Side-chain substitutions in a minibinder against the PAZ domain of chicken Piwi-like protein 1

The target is the PAZ domain of Piwi-like protein 1 from Gallus gallus: TVLDFMYSLYEQVEERRFRDACAKELIGVIVLTKYNNRTYRVDDIDWDANPQCTFRRADGSEISYIDYYKRQYNQDISDLNQPVLISQYRRKRGNVTVGPVVLIPELCYLTG

The starting design is a three-helix minibinder of 63 residues: SNAPSDDRLIGHMNYLAENYRELEREAPDEVDGMIMYFSHEARKQGGRLARAFDRFMAAIAAQ

Backbone model:
């Protein structure tokens, strides 16, 4: 996973350089989401957000990213402190355009 | 981080609201990801964007 790669990088570099190293290795890279098999380009890492963040759904309810991925895709998130990835690139799906989106590193695979 | 301008984000929210039924039909798995992004940015930036996000959420709830 992208998270496994980030842990590997953490072991290879000094702590003060870790965030820059992640940006250098991940920004511009295409990742594959394990739960719906879609590809996204990583455009940013938000170190001030994690899976404990919540969002409001269309039905008015509030849900954490943790609970969302468990309920929608039966996917567990084990690292509650990982940062989130941002994909700002817009792409076509039929007659509509999708993006931008938030991504969870633990739920993404590196491609290439 | 490379946060987009308020006007750009509001444009993306307007697009989703205007095309909500078709997006739910064509890419339902990505609609939640887009709302998640808008919520993330609205909370982070507050102010005008947070108010726009509230209007956006009301618009899609009315669909």
């Amino acid at each position: 996973t992208v998270l496994d790669f980030m842990y590997s990088l953490y072991e290879q570099v000094e702590e003060r350089r870790f965030r820059d190293a992640c940006a250098k290795e991940l920004i511009g890279v295409i990742v594959l989401t394990k739960y719906n098999n879609r590809t996204y380009r990583v455009d940013d890492i938000d170190w001030d957000a994690n899976p404990q963040c919540t969002f409001r759904r269309a039905d008015g309810s509030e849900i954490s990213y943790i609970d969302y991925y468990k309920r929608q895709y039966n996917q567990d998130i084990s690292d509650l402190n990982q940062p989130v990835l941002i994909s700002q690139y817009r792409r076509k799906r039929g007659n509509v355009t999708v993006g931008p989106v938030v991504l969870i590193p633990e739920l993404c695979y590196l491609t290439g | 981080s490379n946060a987009p301008s308020d006007d750009r984000l509001i444009g993306h929210m307007n697009y989703l609201a205007e095309n909500y039924r078709e997006l739910e039909r064509e890419a339902p798995d990505e609609v939640d990801g887009m709302i998640m992004y808008f919520s993330h940015e609205a909370r982070k930036q507050g102010g005008r964007l947070a108010r726009a996000f509230d209007r956006f959420m009301a618009a899609i709830a009315a669909q």

The site on the target includes an aromatic patch (Phe55, Tyr65, Tyr68 and Tyr69) and a largely nonpolar strand running from Val96 to Val102, with arginines and aspartates around them. Helix 2 of the binder lies across both, helix 1 follows the strand, and helix 3 meets target Arg56 to Ala58. All structures and binding effects here are computed predictions, and none is measured. Each round modifies the best design so far, called the parent sequence.

Round 1 tests Y37L, and predicted binding holds steady. Binder Tyr37, in helix 2, rests against target Ile86, Pro100, Val101 and Val102, and leucine retains all but Val101. A branched hydrocarbon therefore seems able to stand in for the aromatic ring on this nonpolar surface. The parent sequence is kept.

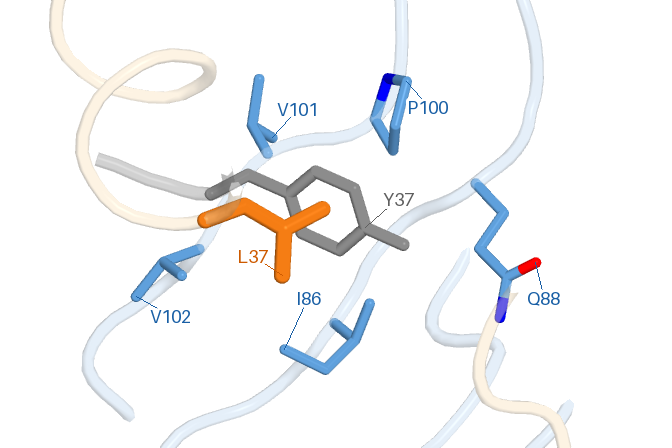
Y37L beside target Ile86 and Pro100 to Val102, with the old side chain gray, the new one orange and target residues blue. These views use one predicted model apiece and draw its polar contacts as dashes; the text goes by what most predictions agree on, which may be fewer bonds.

In round 2, the E22R and A61R variant is predicted to lose affinity. Binder Glu22, in helix 1, lies against target Val96, whereas arginine only grazes it. Binder Arg61, in helix 3, remains as peripheral as the alanine it replaces. Added positive charge may suit this arginine-rich site poorly, although neither substitution is isolated. Both are dropped.

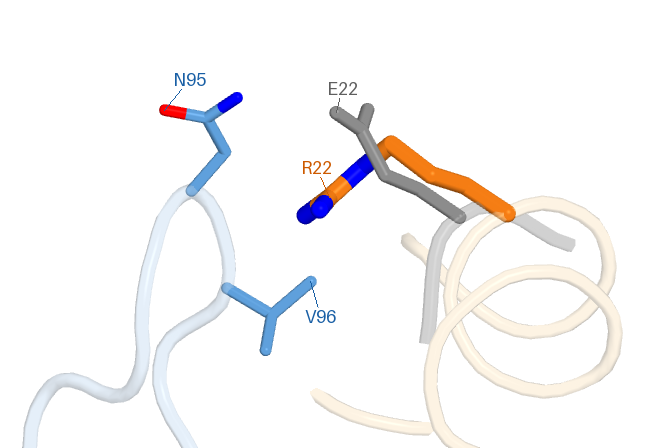
E22R near target Asn95 and Val96.

Round 3 introduces H12Y and M34I, and modelled affinity worsens. In helix 1, binder Tyr12 exchanges the histidine's hydrogen bond to target Arg90 for bonds to the backbone of target Thr97 and Gly99. In helix 2, binder Ile34 keeps the methionine's contact with target Val98 but no longer reaches Gly99. Either change could be responsible, and neither is carried forward.

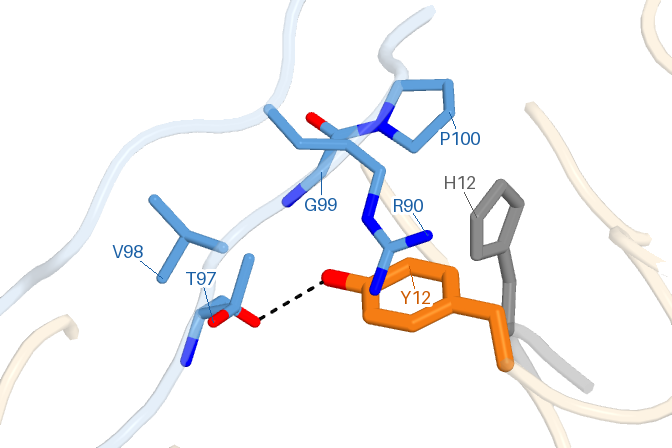
H12Y with target Arg90 and Thr97 to Pro100.

Against the parent sequence, P4L with E41Q in round 4 is predicted to tie on binding. Leu4, in the binder's N-terminal loop, settles against target Gln88, which proline only brushes. Binder position 41, in helix 2, has no stable partner with either side chain. The closer loop contact brings no evident benefit, and the pair is set aside.

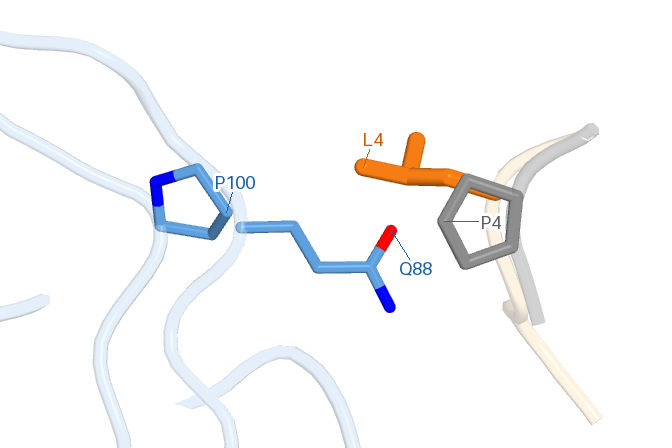
P4L near target Gln88 and Pro100.

Compared with the parent sequence, the D29L and G33F variant of round 5 ranks far lower for predicted binding. In helix 2, binder Leu29 touches target Tyr73 but forfeits the aspartate's hydrogen bond to target Asn36 and salt bridge to target Arg38. Binder Phe33 inserts a ring among target Tyr35, Tyr68, Tyr69, Tyr73 and Val101, where glycine makes little contact. Crowding, lost polar bonds or both may outweigh the new packing, and the variant is discarded.

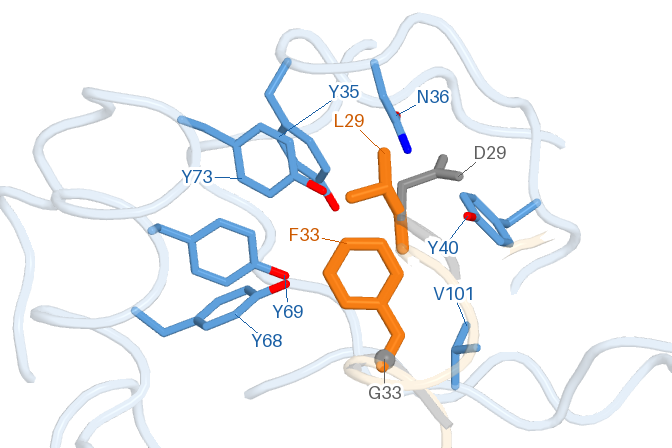
G33F and D29L among target Tyr35, Asn36, Tyr68, Tyr69, Tyr73 and Val101.

For M34I with S39L in round 6, the computed verdict is weaker binding. Binder Ile34 again loses target Gly99. Further along helix 2, binder Leu39 extends beyond the serine's partner, target Phe55, to Ile63 and Tyr65. Meanwhile binder His12 loses its packing against target Arg90 and Pro100, so fuller coverage of the aromatic patch may be offset along the strand. The parent sequence stands.

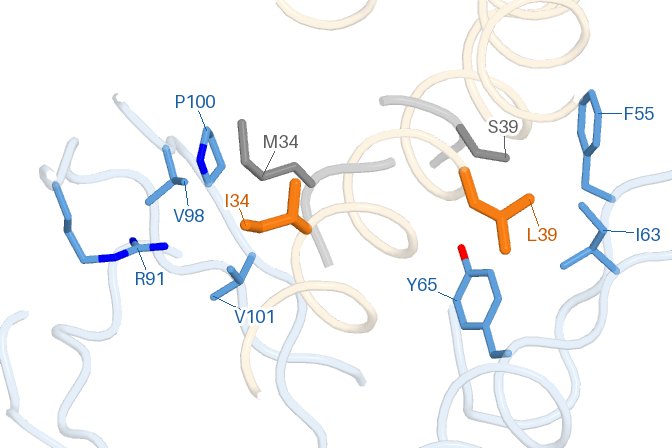
M34I and S39L with target Phe55, Ile63, Tyr65 and Val98.

The Y37M variant of round 7 loses predicted affinity and is not retained. Binder Met37 meets the same target residues as tyrosine, from Ile86 to the Pro100 to Val102 stretch, so its own contacts do not explain the decline. Since leucine is tolerated here, one possibility is that the more flexible methionine costs more to hold in place.

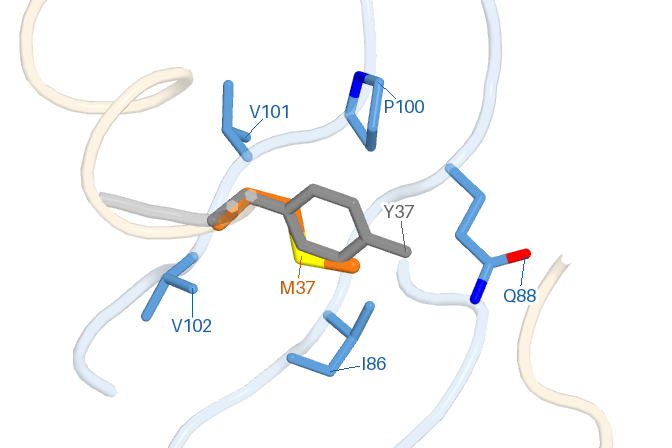
Y37M against target Ile86 and Pro100 to Val102.

Round 8 brings Y15Q, and computed affinity falls. In helix 1, binder Gln15 preserves the tyrosine's hydrogen bond to the backbone of target Thr97 and also touches target Val96. However, binder Glu22 and Glu26 lose that valine, and binder Glu30 loses its hydrogen bond to target Tyr40. The ring may help to seat this part of the interface, and tyrosine stays.

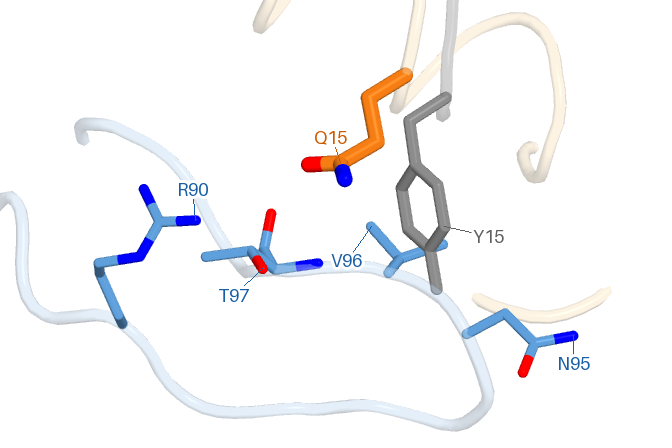
Y15Q beside target Val96 and Thr97.

Set against the parent sequence, G33A in round 9 is expected to bind about equally well. The added methyl group on helix 2 meets target Val101, which glycine scarcely reaches, while binder His40 loses contact with target Val102. There appears to be room for a small side chain but no net reward, so glycine remains.

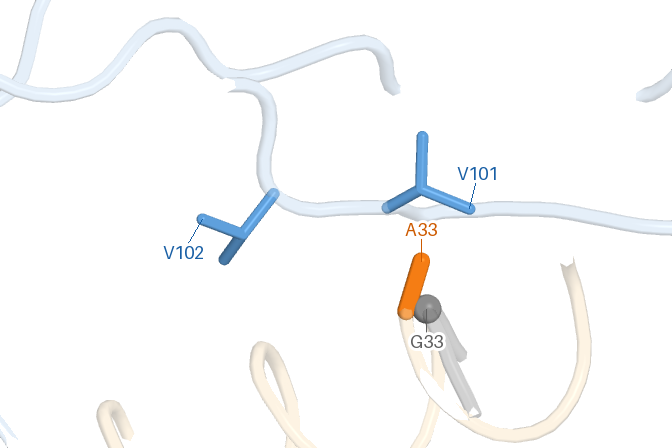
G33A next to target Val101 and Val102.

Relative to the parent sequence, round 10's G33I and M34Y variant ranks far lower for modelled binding. Binder Ile33 reaches only target Val101, as alanine does, and binder Tyr34 holds target Val98 but loses Gly99. Binder His12 also parts from target Arg90. Bulky neighbours may keep helix 2 from sitting close to the strand, though their effects cannot be separated. Both are rejected.

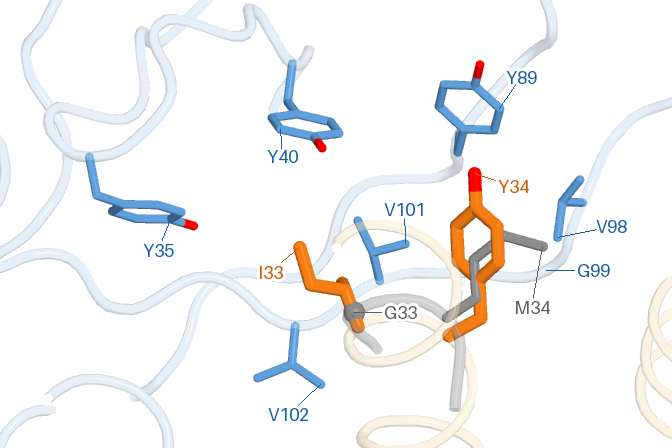
M34Y and G33I with target Val98, Gly99, Val101 and Val102.

Round 11 combines F38Y and I60T, and the prediction is weaker binding. Binder Phe38, in helix 2, lies against target Pro100, and binder Ile60, in helix 3, against target Ala58. Each replacement carries a hydroxyl group and makes only marginal contact with the same partner. Greater polarity plausibly suits these small nonpolar surfaces less well, and the parent sequence is unchanged.

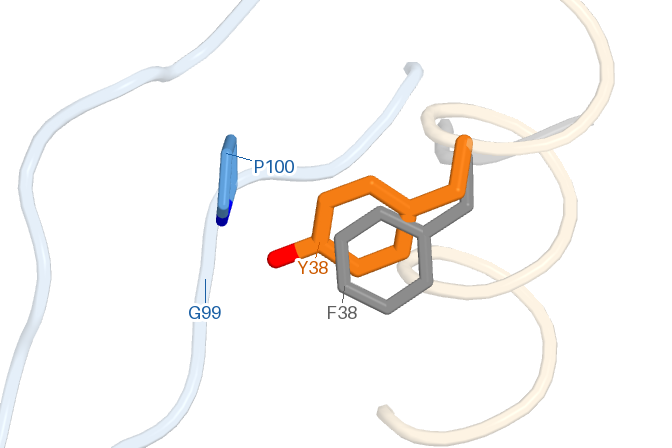
F38Y near target Gly99 and Pro100.

In round 12, the M34T and S39T variant is predicted to gain affinity. Binder Thr34 gives up the methionine's contact with target Val98, sits against Gly99 and Pro100, and forms a hydrogen bond to the backbone of Pro100. Binder Thr39 touches target Phe55, as serine does. A short side chain that satisfies an exposed backbone group is a plausible source of the gain, but neither threonine is tested alone. Both enter the parent sequence.

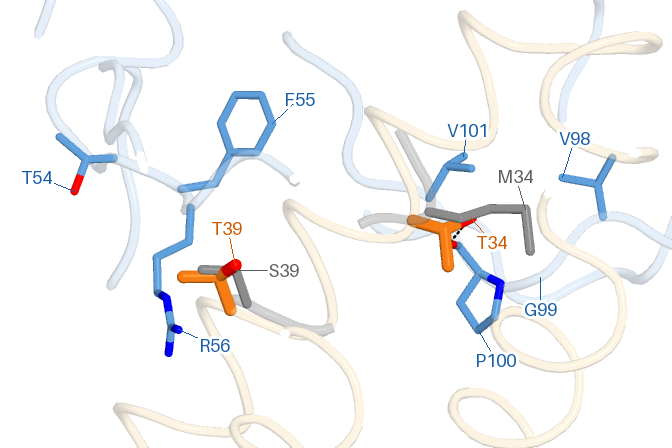
M34T and S39T with target Phe55 and Val98 to Val101.

Round 13 introduces E24R, and modelled affinity improves. Binder Glu24, in helix 1, has no lasting target contact, and its replacement lies near target Arg57, a pairing of like charges that does not explain the result. Elsewhere, binder Asp29 gains a hydrogen bond to target Tyr73 and binder Glu30 reaches target Val101, while binder His12 and Tyr15 lose hydrogen bonds. The benefit may be indirect. E24R is carried forward.

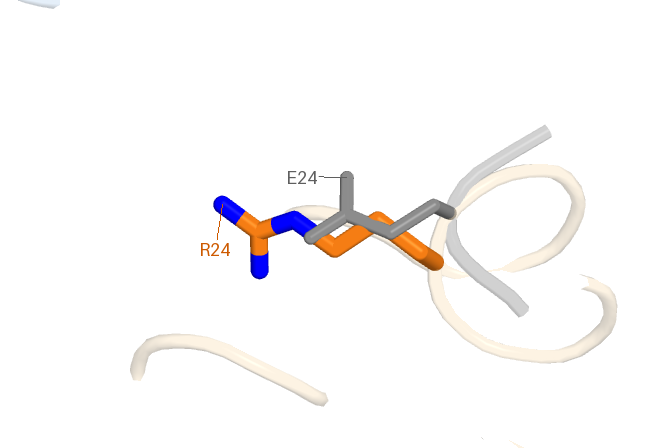
E24R, with no target residue close enough to be drawn.

Against this parent sequence, D32Y in round 14 is a predicted tie. Binder Asp32, in helix 2, hydrogen bonds to target Tyr68. Tyrosine loses that bond but lies against both Tyr68 and Phe55 of the target, while binder Ile35 loses Phe55. The exchange of polar for aromatic contact appears roughly even, and aspartate is kept.

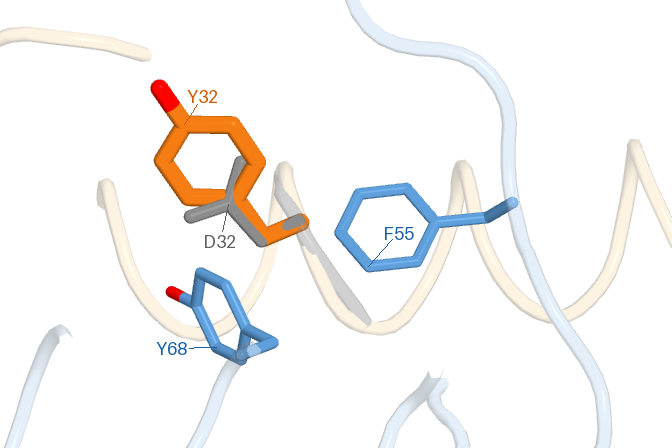
D32Y with target Phe55 and Tyr68.

Benchmarked against the parent sequence, the H12Y and D29P variant of round 15 ranks higher for predicted binding. Binder Tyr12 spans target Thr97 to Pro100, where histidine covers only Gly99 and Pro100. Binder Pro29 trades hydrogen bonds to target Asn36 and Tyr73 for contact with target Arg38, and may stabilise the start of helix 2, where proline is often well accommodated. Binder Tyr15 and Glu22 also gain polar bonds to target Arg91. Given round 3, any benefit of H12Y may depend on its background. Both substitutions are adopted.

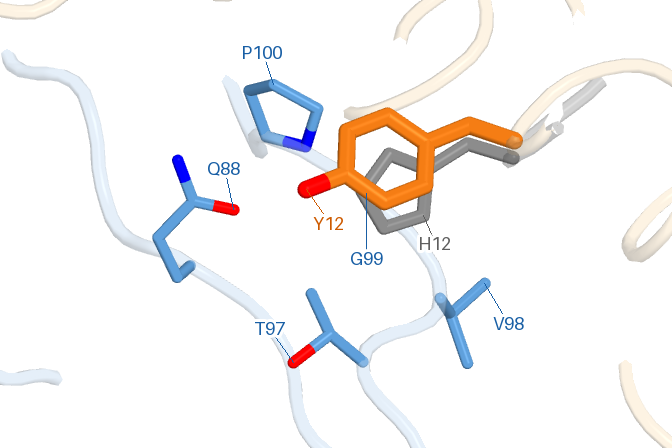
H12Y along target Thr97 to Pro100.

For S1H with T34L in round 16, the computed verdict is much weaker binding. At the binder's N terminus, His1 loses the serine's faint contact with target Asp44. Binder Leu34 touches target Gly99 and Pro100 but cannot supply the threonine's hydrogen bond, and the binder shifts on the target. This is consistent with a need for a small hydroxyl-bearing residue at position 34, although S1H may contribute. Neither is kept.

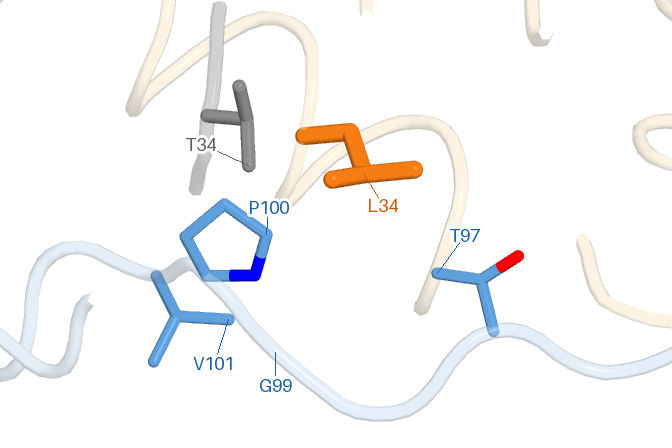
T34L beside target Gly99, Pro100 and Val101.

The A3M and L23R variant of round 17 suffers a large loss of predicted affinity. Met3, in the binder's N-terminal loop, reaches target Asp44, Ile86 and Gln88, whereas alanine only skims Asp44. In helix 1, binder Leu23 lies against target Arg91 and Val98, and arginine finds no stable partner there. Replacing a nonpolar contact with positive charge near a target arginine is a plausible cause, though it is not isolated. The variant is dropped.

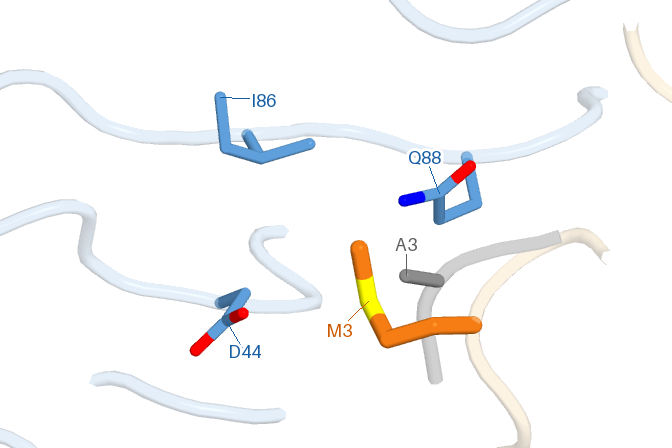
A3M near target Asp44, Ile86 and Gln88, with the old binder laid onto the new pose.

Against the parent sequence, L16Y with D54L in round 18 is predicted to lose heavily on binding. Binder Leu16, in helix 1, only brushes target Val98, and binder Asp54, in helix 3, forms a salt bridge with target Arg56. The variant cannot be placed reliably on the target, so its contacts are unknown. Leucine cannot form that bridge and tyrosine might disturb the helical bundle, but either explanation is conjecture. The parent sequence is retained.

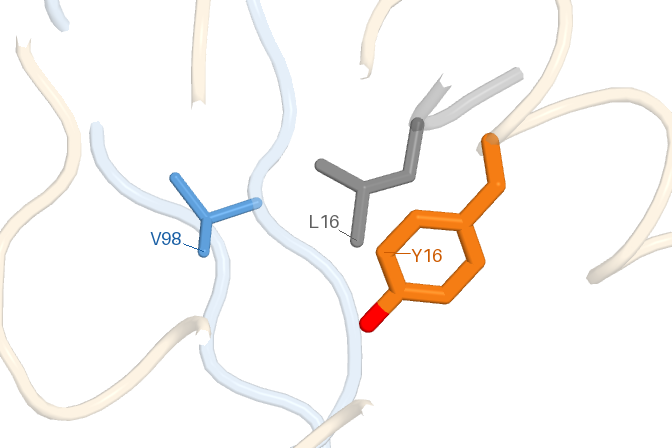
L16Y with target Val98.

The best design is that of round 15, carrying H12Y, E24R, D29P, M34T and S39T. It ranks far above the start for predicted binding, and its interface is modelled with confidence. Its sequence is: SNAPSDDRLIGYMNYLAENYRELRREAPPEVDGTIMYFTHEARKQGGRLARAFDRFMAAIAAQ

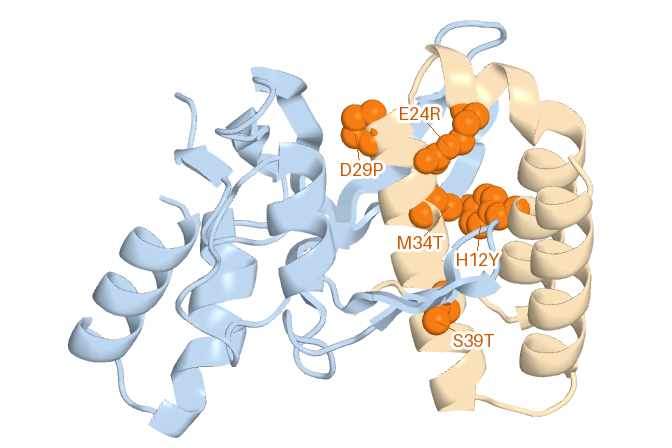
The final complex, with the target pale blue, the binder pale orange and the side chains that differ from the start shown as orange spheres.

The predictions favor a binder whose helix 2 fits closely against both the target strand and the aromatic patch. On the strand side, this means glycine or alanine at binder position 33, a threonine at 34 that bonds to the backbone of target Pro100, tyrosine or leucine rather than methionine at 37, and probably phenylalanine at 38. The aromatic patch is covered by binder Ile35 and Met36, which are never varied, together with Thr39 and either aspartate or tyrosine at 32. On helix 1, the favored design lays Tyr12, Tyr15 and Leu23 along the strand. Around this core, binder Glu22, Glu26, Glu30 and Asp54 pair with target arginines and binder Pro29 meets target Arg38, while binder Arg24 is favored for reasons the contacts leave open.

The predictions disfavor variants that put bulky residues at binder positions 33 and 34, arginine at 22 or 23, more polar residues at 15, 38 or 60, or leucine in place of Asp54. Most of these cautions come from paired substitutions and so remain inferences about the individual positions. Added contact from the binder's N-terminal loop shows no predicted advantage, and a close fit to the strand appears to matter more than a larger side chain.